Scientist: The target is a beta/gamma crystallin from Cognatiyoonia, possibly just one domain of it. The site spans several strands and their neighboring loops, and the binder is a nanobody.

The target sequence is: MFKALIVAAGLVPTLAIAEEWTPLFEDAAIQEALADRTVRYDALTFQIFGAAGDTQYITERASEGRWAARGGQYCSVWPPSDVWTCYDFAVSGNSVRFIGTDRSVSVGTYEE

The starting nanobody is: EVQLVESGGGLVQAGGSLRLSCVASGIDISDDVLAWYRQPPGNERDWVATIFLTTTMYADSVKGRFTVSRDNAKNTLYLQMNSLEPEDTATYYCWDNLAKIWGQGTLVTVSS

Predicted complex (target, then binder):
Amino acid sequence: MFKALIVAAGLVPTLAIAEEWTPLFEDAAIQEALADRTVRYDALTFQIFGAAGDTQYITERASEGRWAARGGQYCSVWPPSDVWTCYDFAVSGNSVRFIGTDRSVSVGTYEE
Amino acid sequence: EVQLVESGGGLVQAGGSLRLSCVASGIDISDDVLAWYRQPPGNERDWVATIFLTTTMYADSVKGRFTVSRDNAKNTLYLQMNSLEPEDTATYYCWDNLAKIWGQGTLVTVSS
Repeated sequence: MFKALIVAAGLVPTLAIAEEWTPLFEDAAIQEALADRTVRYDALTFQIFGAAGDTQYITERASEGRWAARGGQYCSVWPPSDVWTCYDFAVSGNSVRFIGTDRSVSVGTYEE
Repeated sequence: EVQLVESGGGLVQAGGSLRLSCVASGIDISDDVLAWYRQPPGNERDWVATIFLTTTMYADSVKGRFTVSRDNAKNTLYLQMNSLEPEDTATYYCWDNLAKIWGQGTLVTVSS
């Protein structure tokens, strides 16, 4: 659902739409949004999502994990832990947002 | 001794091209997260591009014009810069995110 888009440019003040996030609540939609994508969180921190549920989180070293869309959330697990953690997931243009139960928010941008 | 040494900078007209090299010695960079940064005169160091294995990422301002690559046999990181603009004028640095080392930089000046 698209709420409202007001795009402003130039010297005349106009109403600008604040960053509008579209939450995804269906597993297939979350899967489609992330499968075979790379998401950059900052210059040197990014995550690669494999369509088969493999994922790498890269900083100075790569961490290997698994991900899945479950119960309308993005979920992941990172060995040696076997505990899956789930996040609400939303998209906005070329950006994605993960929202944890502790209210943590991670925002990333799609890369090729 | 571990070193990164940049080269290939110089004076170029707007619209021109340059290829920068960053040769590593004392360390094997093949599996490292590597990046190019640049520091415009009088400004802070800005991220330009990152490479990890076959994954590349670019700042919006250079996307489509710059290409990061590496040659593992030569232990060398490259930055191909096309369609150069005066705003690309900066000292360019390579960065190894595992070793936490900078090169000493190479100056690129783009004249209008």

How do they meet?

Colleague: Structures and binding changes alike are computed predictions, unconfirmed by measurement. Numbering is sequential along each chain, not by an antibody scheme. In the binder's CDR2 loop, Phe52 lies against target Phe46 and Ile58, Met57 meets target Arg40, Phe46 and Glu111, and Thr50 hydrogen-bonds to the backbone of target Ala43. In CDR3, Trp95, Asn97 and Leu98 together cover target Leu44, Glu60 and Arg61. Framework Trp47 rests on target Arg40 and Ala43, and framework Lys63 forms a salt bridge with target Glu111. Each variant edits the best nanobody so far, called the reference, and is compared with it.

Scientist: Take serine in place of Tyr58, in CDR2, with arginine in place of Leu98. The tyrosine grazes target Glu111, and the leucine rests on target Arg61.

Colleague: The modelled interface deteriorates. Ser58 still grazes Glu111, while Arg98 loses the packing on Arg61 and only brushes target Glu60. A positive charge beside a target arginine may be unwelcome, though either edit could be responsible.

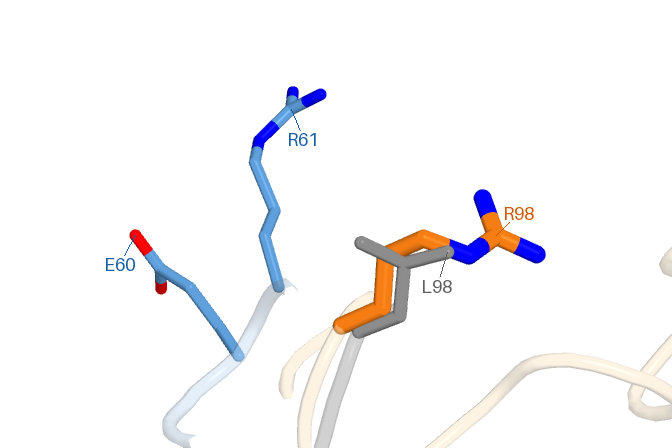
Arginine in place of Leu98 near target Glu60 and Arg61, with the old side chain gray, the new one orange and target residues blue. Only one of the repeated predictions is pictured each time, with dashes for its possible hydrogen bonds; the text goes by what most predictions agree on, which may be fewer bonds.

Scientist: What about histidine in place of Asn97, which sits against target Leu44 and Glu60?

Colleague: The calculation strongly disfavors it and gives no reliable binding pose. The larger ring may fit poorly in these surroundings.

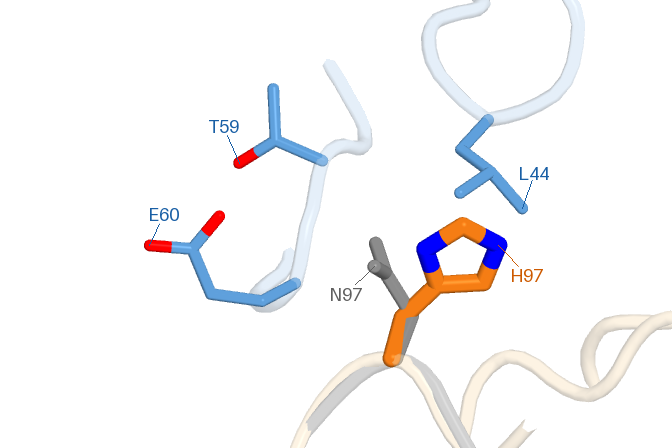
Histidine in place of Asn97, overlaid on the reference pose, with target Leu44, Thr59 and Glu60.

Scientist: And alanine in place of that same Asn97, with isoleucine in place of Met57, which contacts target Arg40, Phe46 and Glu111?

Colleague: The modelled interface deteriorates sharply, and the binder's placement is uncertain. Alanine removes a polar amide, and isoleucine trades a long, flexible chain for a branched one. Either could matter.

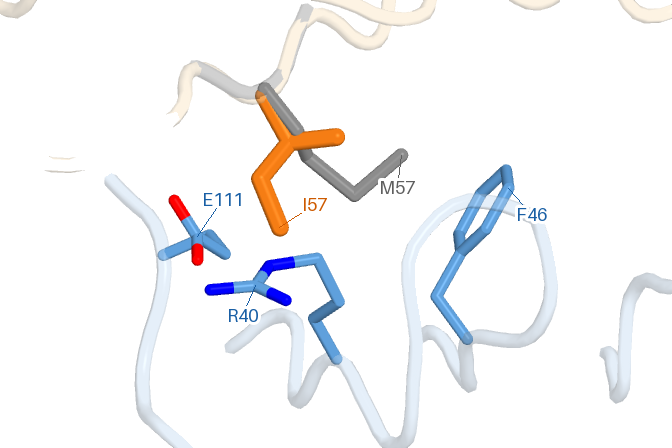
Isoleucine in place of Met57, overlaid on the reference pose, with target Arg40, Phe46 and Glu111.

Scientist: Ala35, in CDR1, just reaches target Leu44. How does isoleucine in place of Ala35 fare?

Colleague: It is heavily disfavored, with no dependable pose. Perhaps the space beside Leu44 admits only a small side chain.

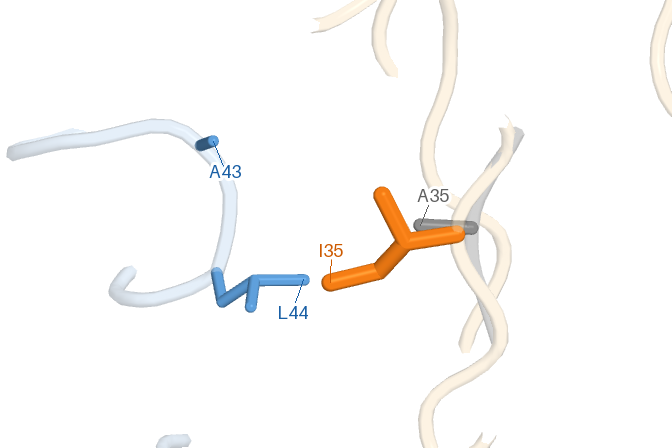
Isoleucine in place of Ala35, overlaid on the reference pose, with target Ala43 and Leu44.

Scientist: Consider tyrosine in place of Thr55 and threonine in place of Leu98. Thr55, in CDR2, skims target Thr38, Phe46 and Ile48, while Leu98 lies on target Arg61.

Colleague: The modelled interface improves, and this variant becomes the reference. Tyr55 packs against Ile48. Thr98 contacts target Glu60 and hydrogen-bonds to its backbone, while binder Asn97 gives up its packing there. Better hydrophobic coverage and the new hydrogen bond are both plausible contributors.

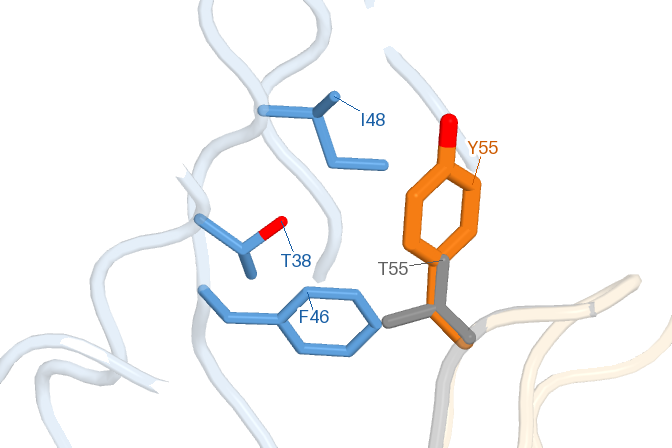
Tyrosine in place of Thr55, with target Thr38, Phe46 and Ile48.

Scientist: What happens with isoleucine in place of Thr50, the hydrogen-bond partner of the backbone at target Ala43?

Colleague: The calculation disfavors it by a wide margin and cannot place the binder reliably. Isoleucine is bulkier and lacks the hydroxyl, so it probably costs that bond.

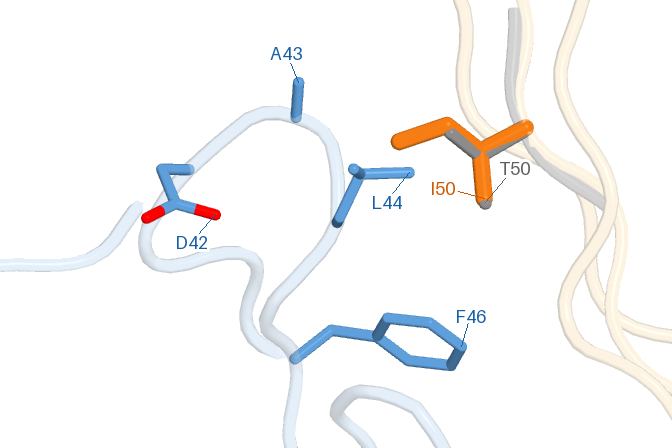
Isoleucine in place of Thr50, overlaid on the reference pose, with target Asp42, Ala43, Leu44 and Phe46.

Scientist: How about threonine in place of Ala35 with proline in place of Thr56, in CDR2? The old residues lightly touch target Leu44 and Glu111, respectively.

Colleague: There is a large deterioration, and no trustworthy pose. That fits crowding at position 35, but proline could also distort the loop.

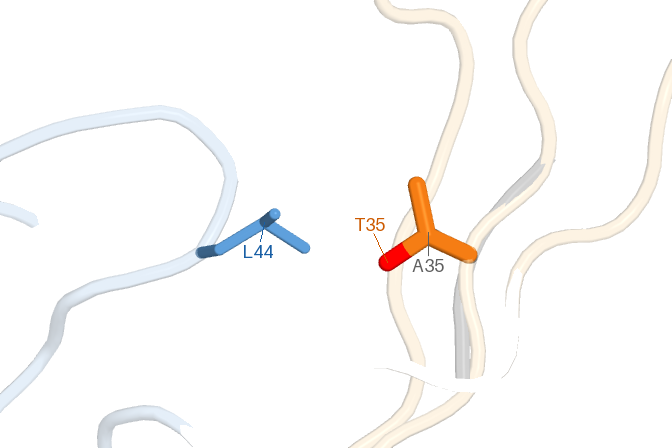
Threonine in place of Ala35, overlaid on the reference pose, with target Leu44.

Scientist: Met57 still lies across target Arg40, Phe46 and Glu111. What does tyrosine in place of Met57 do?

Colleague: It is strongly disfavored by the calculation. The pose is too uncertain to show whether the rigid ring or its hydroxyl is the difficulty.

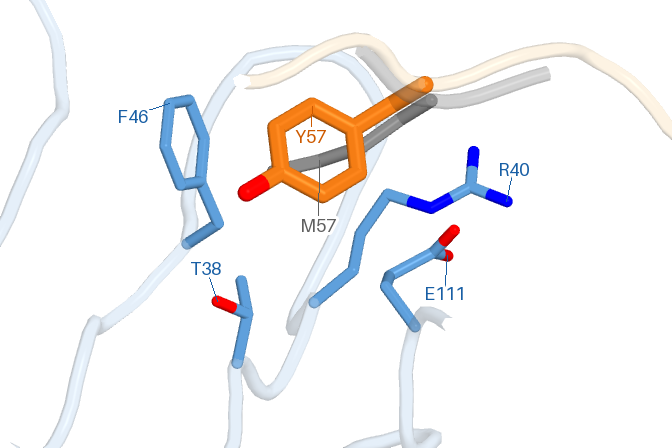
Tyrosine in place of Met57, with target Thr38, Arg40, Phe46 and Glu111.

Scientist: Take serine in place of Val33, in CDR1, and tyrosine in place of Phe52. The valine grazes target Ile58, Thr59 and Glu60, and the phenylalanine now covers target Phe46, Ile58 and Ala62.

Colleague: The modelled interface deteriorates. Tyr52 keeps the same partners and binder Tyr55 gains target Phe46, but Ser33 no longer reaches Ile58. Losing the hydrophobic valine may hurt, though the contacts do not settle it.

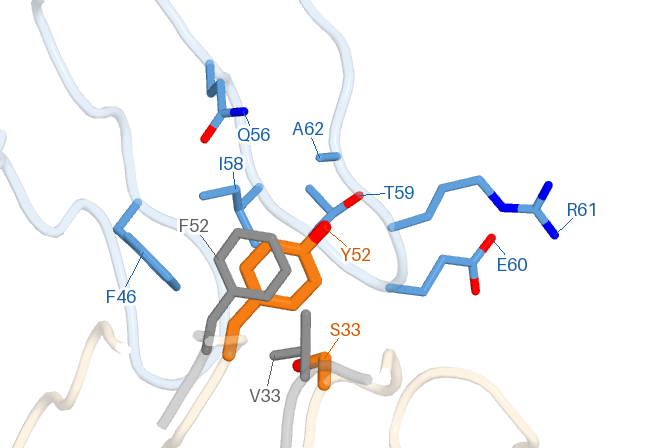
Tyrosine in place of Phe52 and serine in place of Val33, with target residues including Phe46, Ile58, Thr59 and Glu60.

Scientist: And phenylalanine in place of Tyr58 with proline in place of Asn97? Tyr58 brushes target Arg40 and Glu111. Asn97 meets target Leu44 and now hydrogen-bonds to the backbone of target Thr59.

Colleague: This pair is heavily disfavored, leaving no reliable pose. Proline cannot donate a hydrogen bond and constrains the backbone, which makes it a suspect, but the lost hydroxyl at 58 may count too.

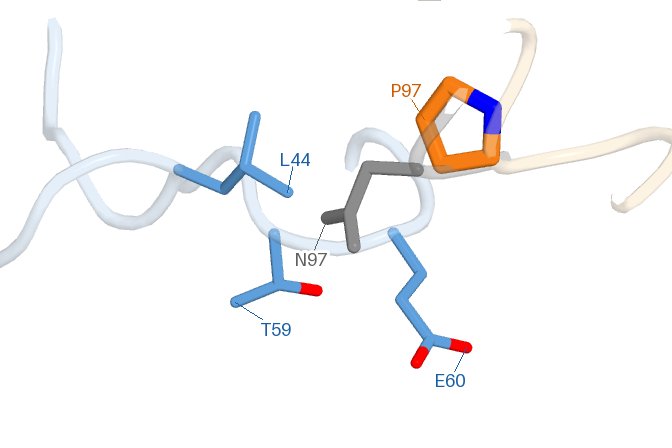
Proline in place of Asn97, with target Leu44, Thr59 and Glu60.

Scientist: What about glycine in place of Thr56, which skims target Glu111?

Colleague: The modelled interface is essentially unchanged, so the reference keeps threonine. Glycine makes the same marginal contact, suggesting that this side chain contributes little.

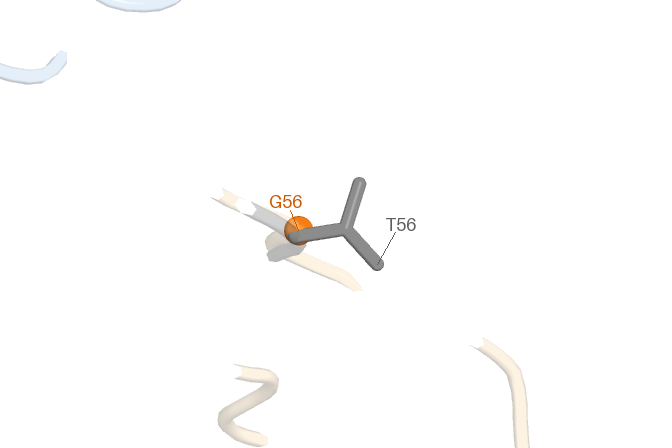
Glycine in place of Thr56, with no target residue close enough to be drawn.

Scientist: How does phenylalanine in place of Met57 fare, where methionine meets target Arg40, Phe46 and Glu111?

Colleague: The calculation favors it, and it joins the reference. Phe57 keeps those partners and adds target Thr38, while binder Tyr55 gains target Phe46. A flat, nonpolar ring probably covers this patch more fully. Since tyrosine is so disfavored on the same background, its hydroxyl looks like the obstacle.

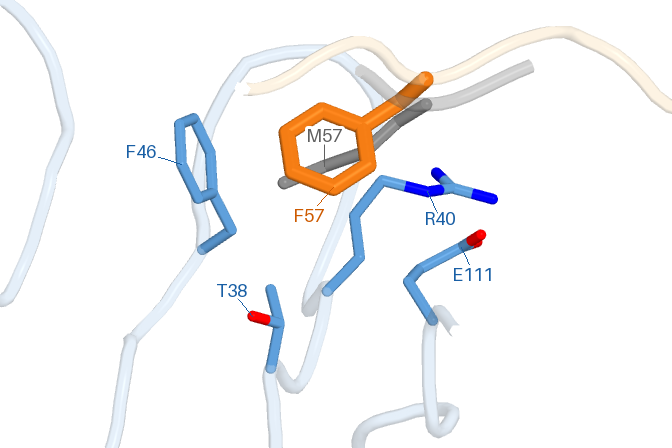
Phenylalanine in place of Met57, with target Thr38, Arg40, Phe46 and Glu111.

Scientist: Consider proline in place of Thr50 and phenylalanine in place of Asn97. The old residues hydrogen-bond to the target backbone at Ala43 and Thr59, respectively.

Colleague: The modelled interface deteriorates greatly, with no dependable placement. Neither new side chain can form those bonds, a likely cost, although their shares cannot be separated.

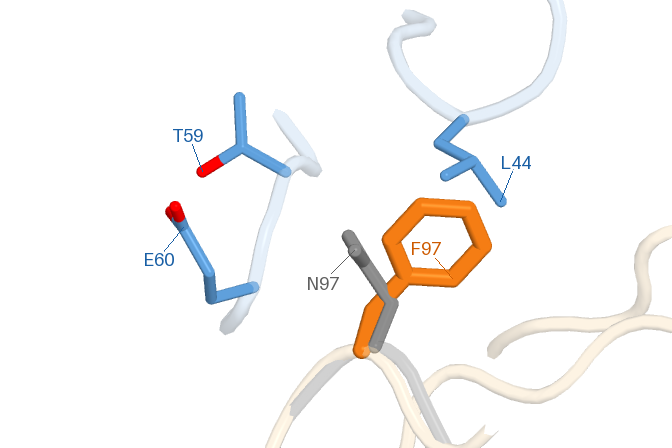
Phenylalanine in place of Asn97, overlaid on the reference pose, with target Leu44, Thr59 and Glu60.

Scientist: What about tyrosine in place of Phe52 with leucine in place of Tyr55? Both old rings touch target Phe46, with Phe52 also on target Ile58 and Tyr55 on target Ile48.

Colleague: The modelled interface improves, and both edits pass into the reference. Each position keeps its partners, so the contacts do not explain the gain. Leucine may fit the hydrophobic strand surface more snugly. Tyr52 appears in both a favored and a disfavored pair, leaving its own effect unknown.

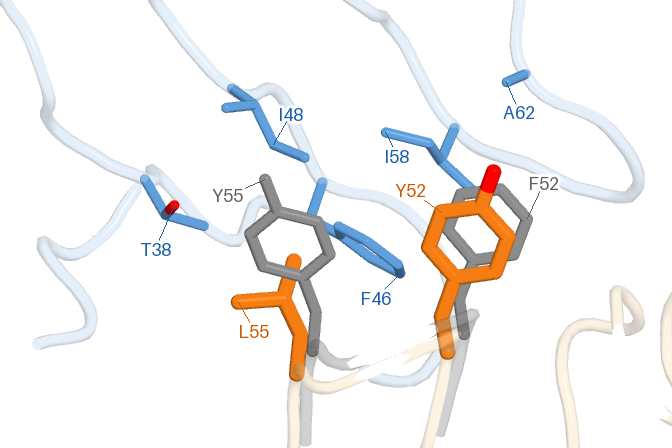
Tyrosine in place of Phe52 and leucine in place of Tyr55, with target Thr38, Phe46, Ile48, Ile58 and Ala62.

Scientist: And leucine in place of Phe57, whose ring spans target Thr38, Arg40, Phe46 and Glu111?

Colleague: That is strongly disfavored. Leu57 keeps all but Thr38, which binder Leu55 picks up, and binder Thr98 loses its packing on target Glu60. Hydrophobicity alone seems insufficient here, and reach and shape probably matter.

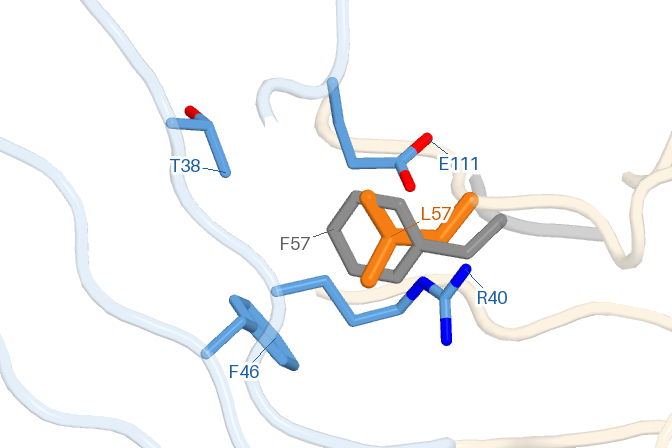
Leucine in place of Phe57, with target Thr38, Arg40, Phe46 and Glu111.

Scientist: Take valine in place of Leu55 and histidine in place of Asn97. The leucine covers target Phe46 and Ile48, while the asparagine meets target Leu44 and bonds to the backbone of target Thr59.

Colleague: The modelled interface deteriorates. Val55 holds Phe46 but loses Ile48, and His97 lies against target Leu44 and Glu60 without the backbone bond. Either loss could explain it. Histidine does find room in this model, so bulk cannot be the whole story at 97.

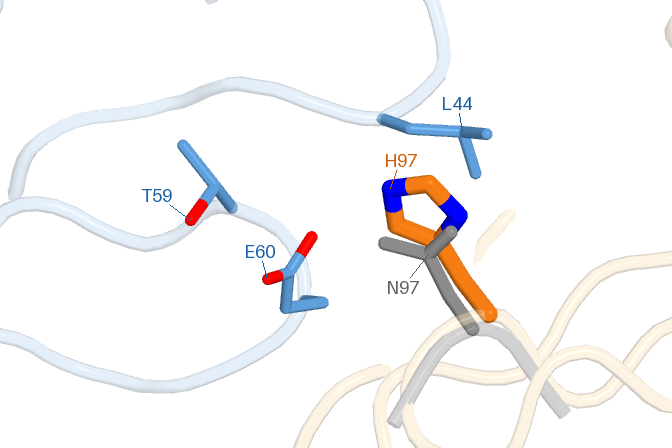
Histidine in place of Asn97, with target Leu44, Thr59 and Glu60.

Scientist: What happens with histidine in place of Phe57 and methionine in place of Lys100? Phe57 covers the patch around target Phe46, and Lys100, in CDR3, lies against target Glu60 in a salt bridge.

Colleague: The calculation heavily disfavors the pair and yields no reliable pose. Histidine is smaller and more polar than phenylalanine, and methionine cannot form a salt bridge, so both may contribute.

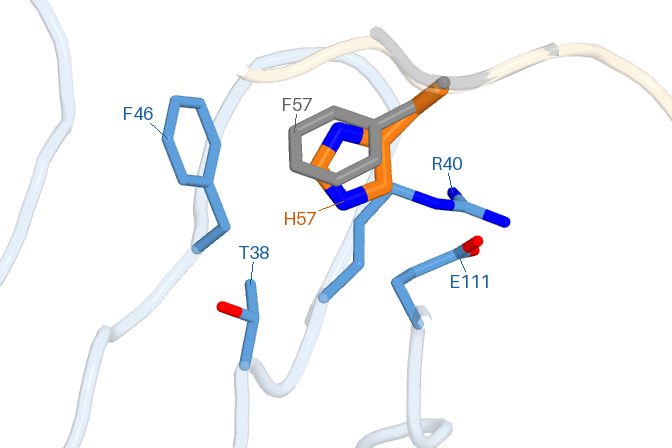
Histidine in place of Phe57, overlaid on the reference pose, with target Thr38, Arg40, Phe46 and Glu111.

Scientist: Which design comes out best overall?

Colleague: The one carrying Tyr52, Leu55, Phe57 and Thr98. It is strongly favored over the start, and its interface is predicted with confidence.

Its sequence is: EVQLVESGGGLVQAGGSLRLSCVASGIDISDDVLAWYRQPPGNERDWVATIYLTLTFYADSVKGRFTVSRDNAKNTLYLQMNSLEPEDTATYYCWDNTAKIWGQGTLVTVSS

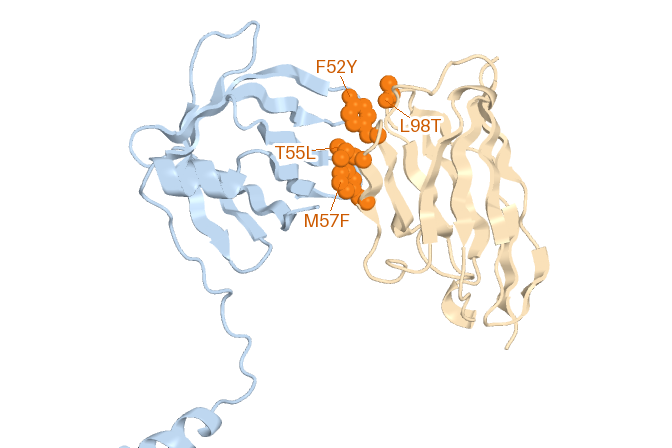
The whole final complex, with the target pale blue, the binder pale orange and the side chains that differ from the start as orange spheres.

Scientist: So what does this target want from a binder?

Colleague: The predictions favor hydrophobic coverage around target Phe46. That means an aromatic ring at binder position 52 beside target Ile58, leucine at 55 reaching target Ile48, and phenylalanine at 57 extending to target Thr38. Only the gain from Phe57 is isolated by a single edit. Binder Trp47 and Trp95 also pack against the target, but no variant tests them.

Around that patch, the predictions favor small polar side chains that bond to the target's loop backbone: binder Thr50 to target Ala43, Asn97 to target Thr59, and Thr98 to target Glu60. Binder Lys100 complements that glutamate's charge.

They argue against isoleucine at binder positions 35 and 50, tyrosine or leucine at 57, and replacing Asn97. Every variant introducing proline is also disfavored, though always alongside another edit.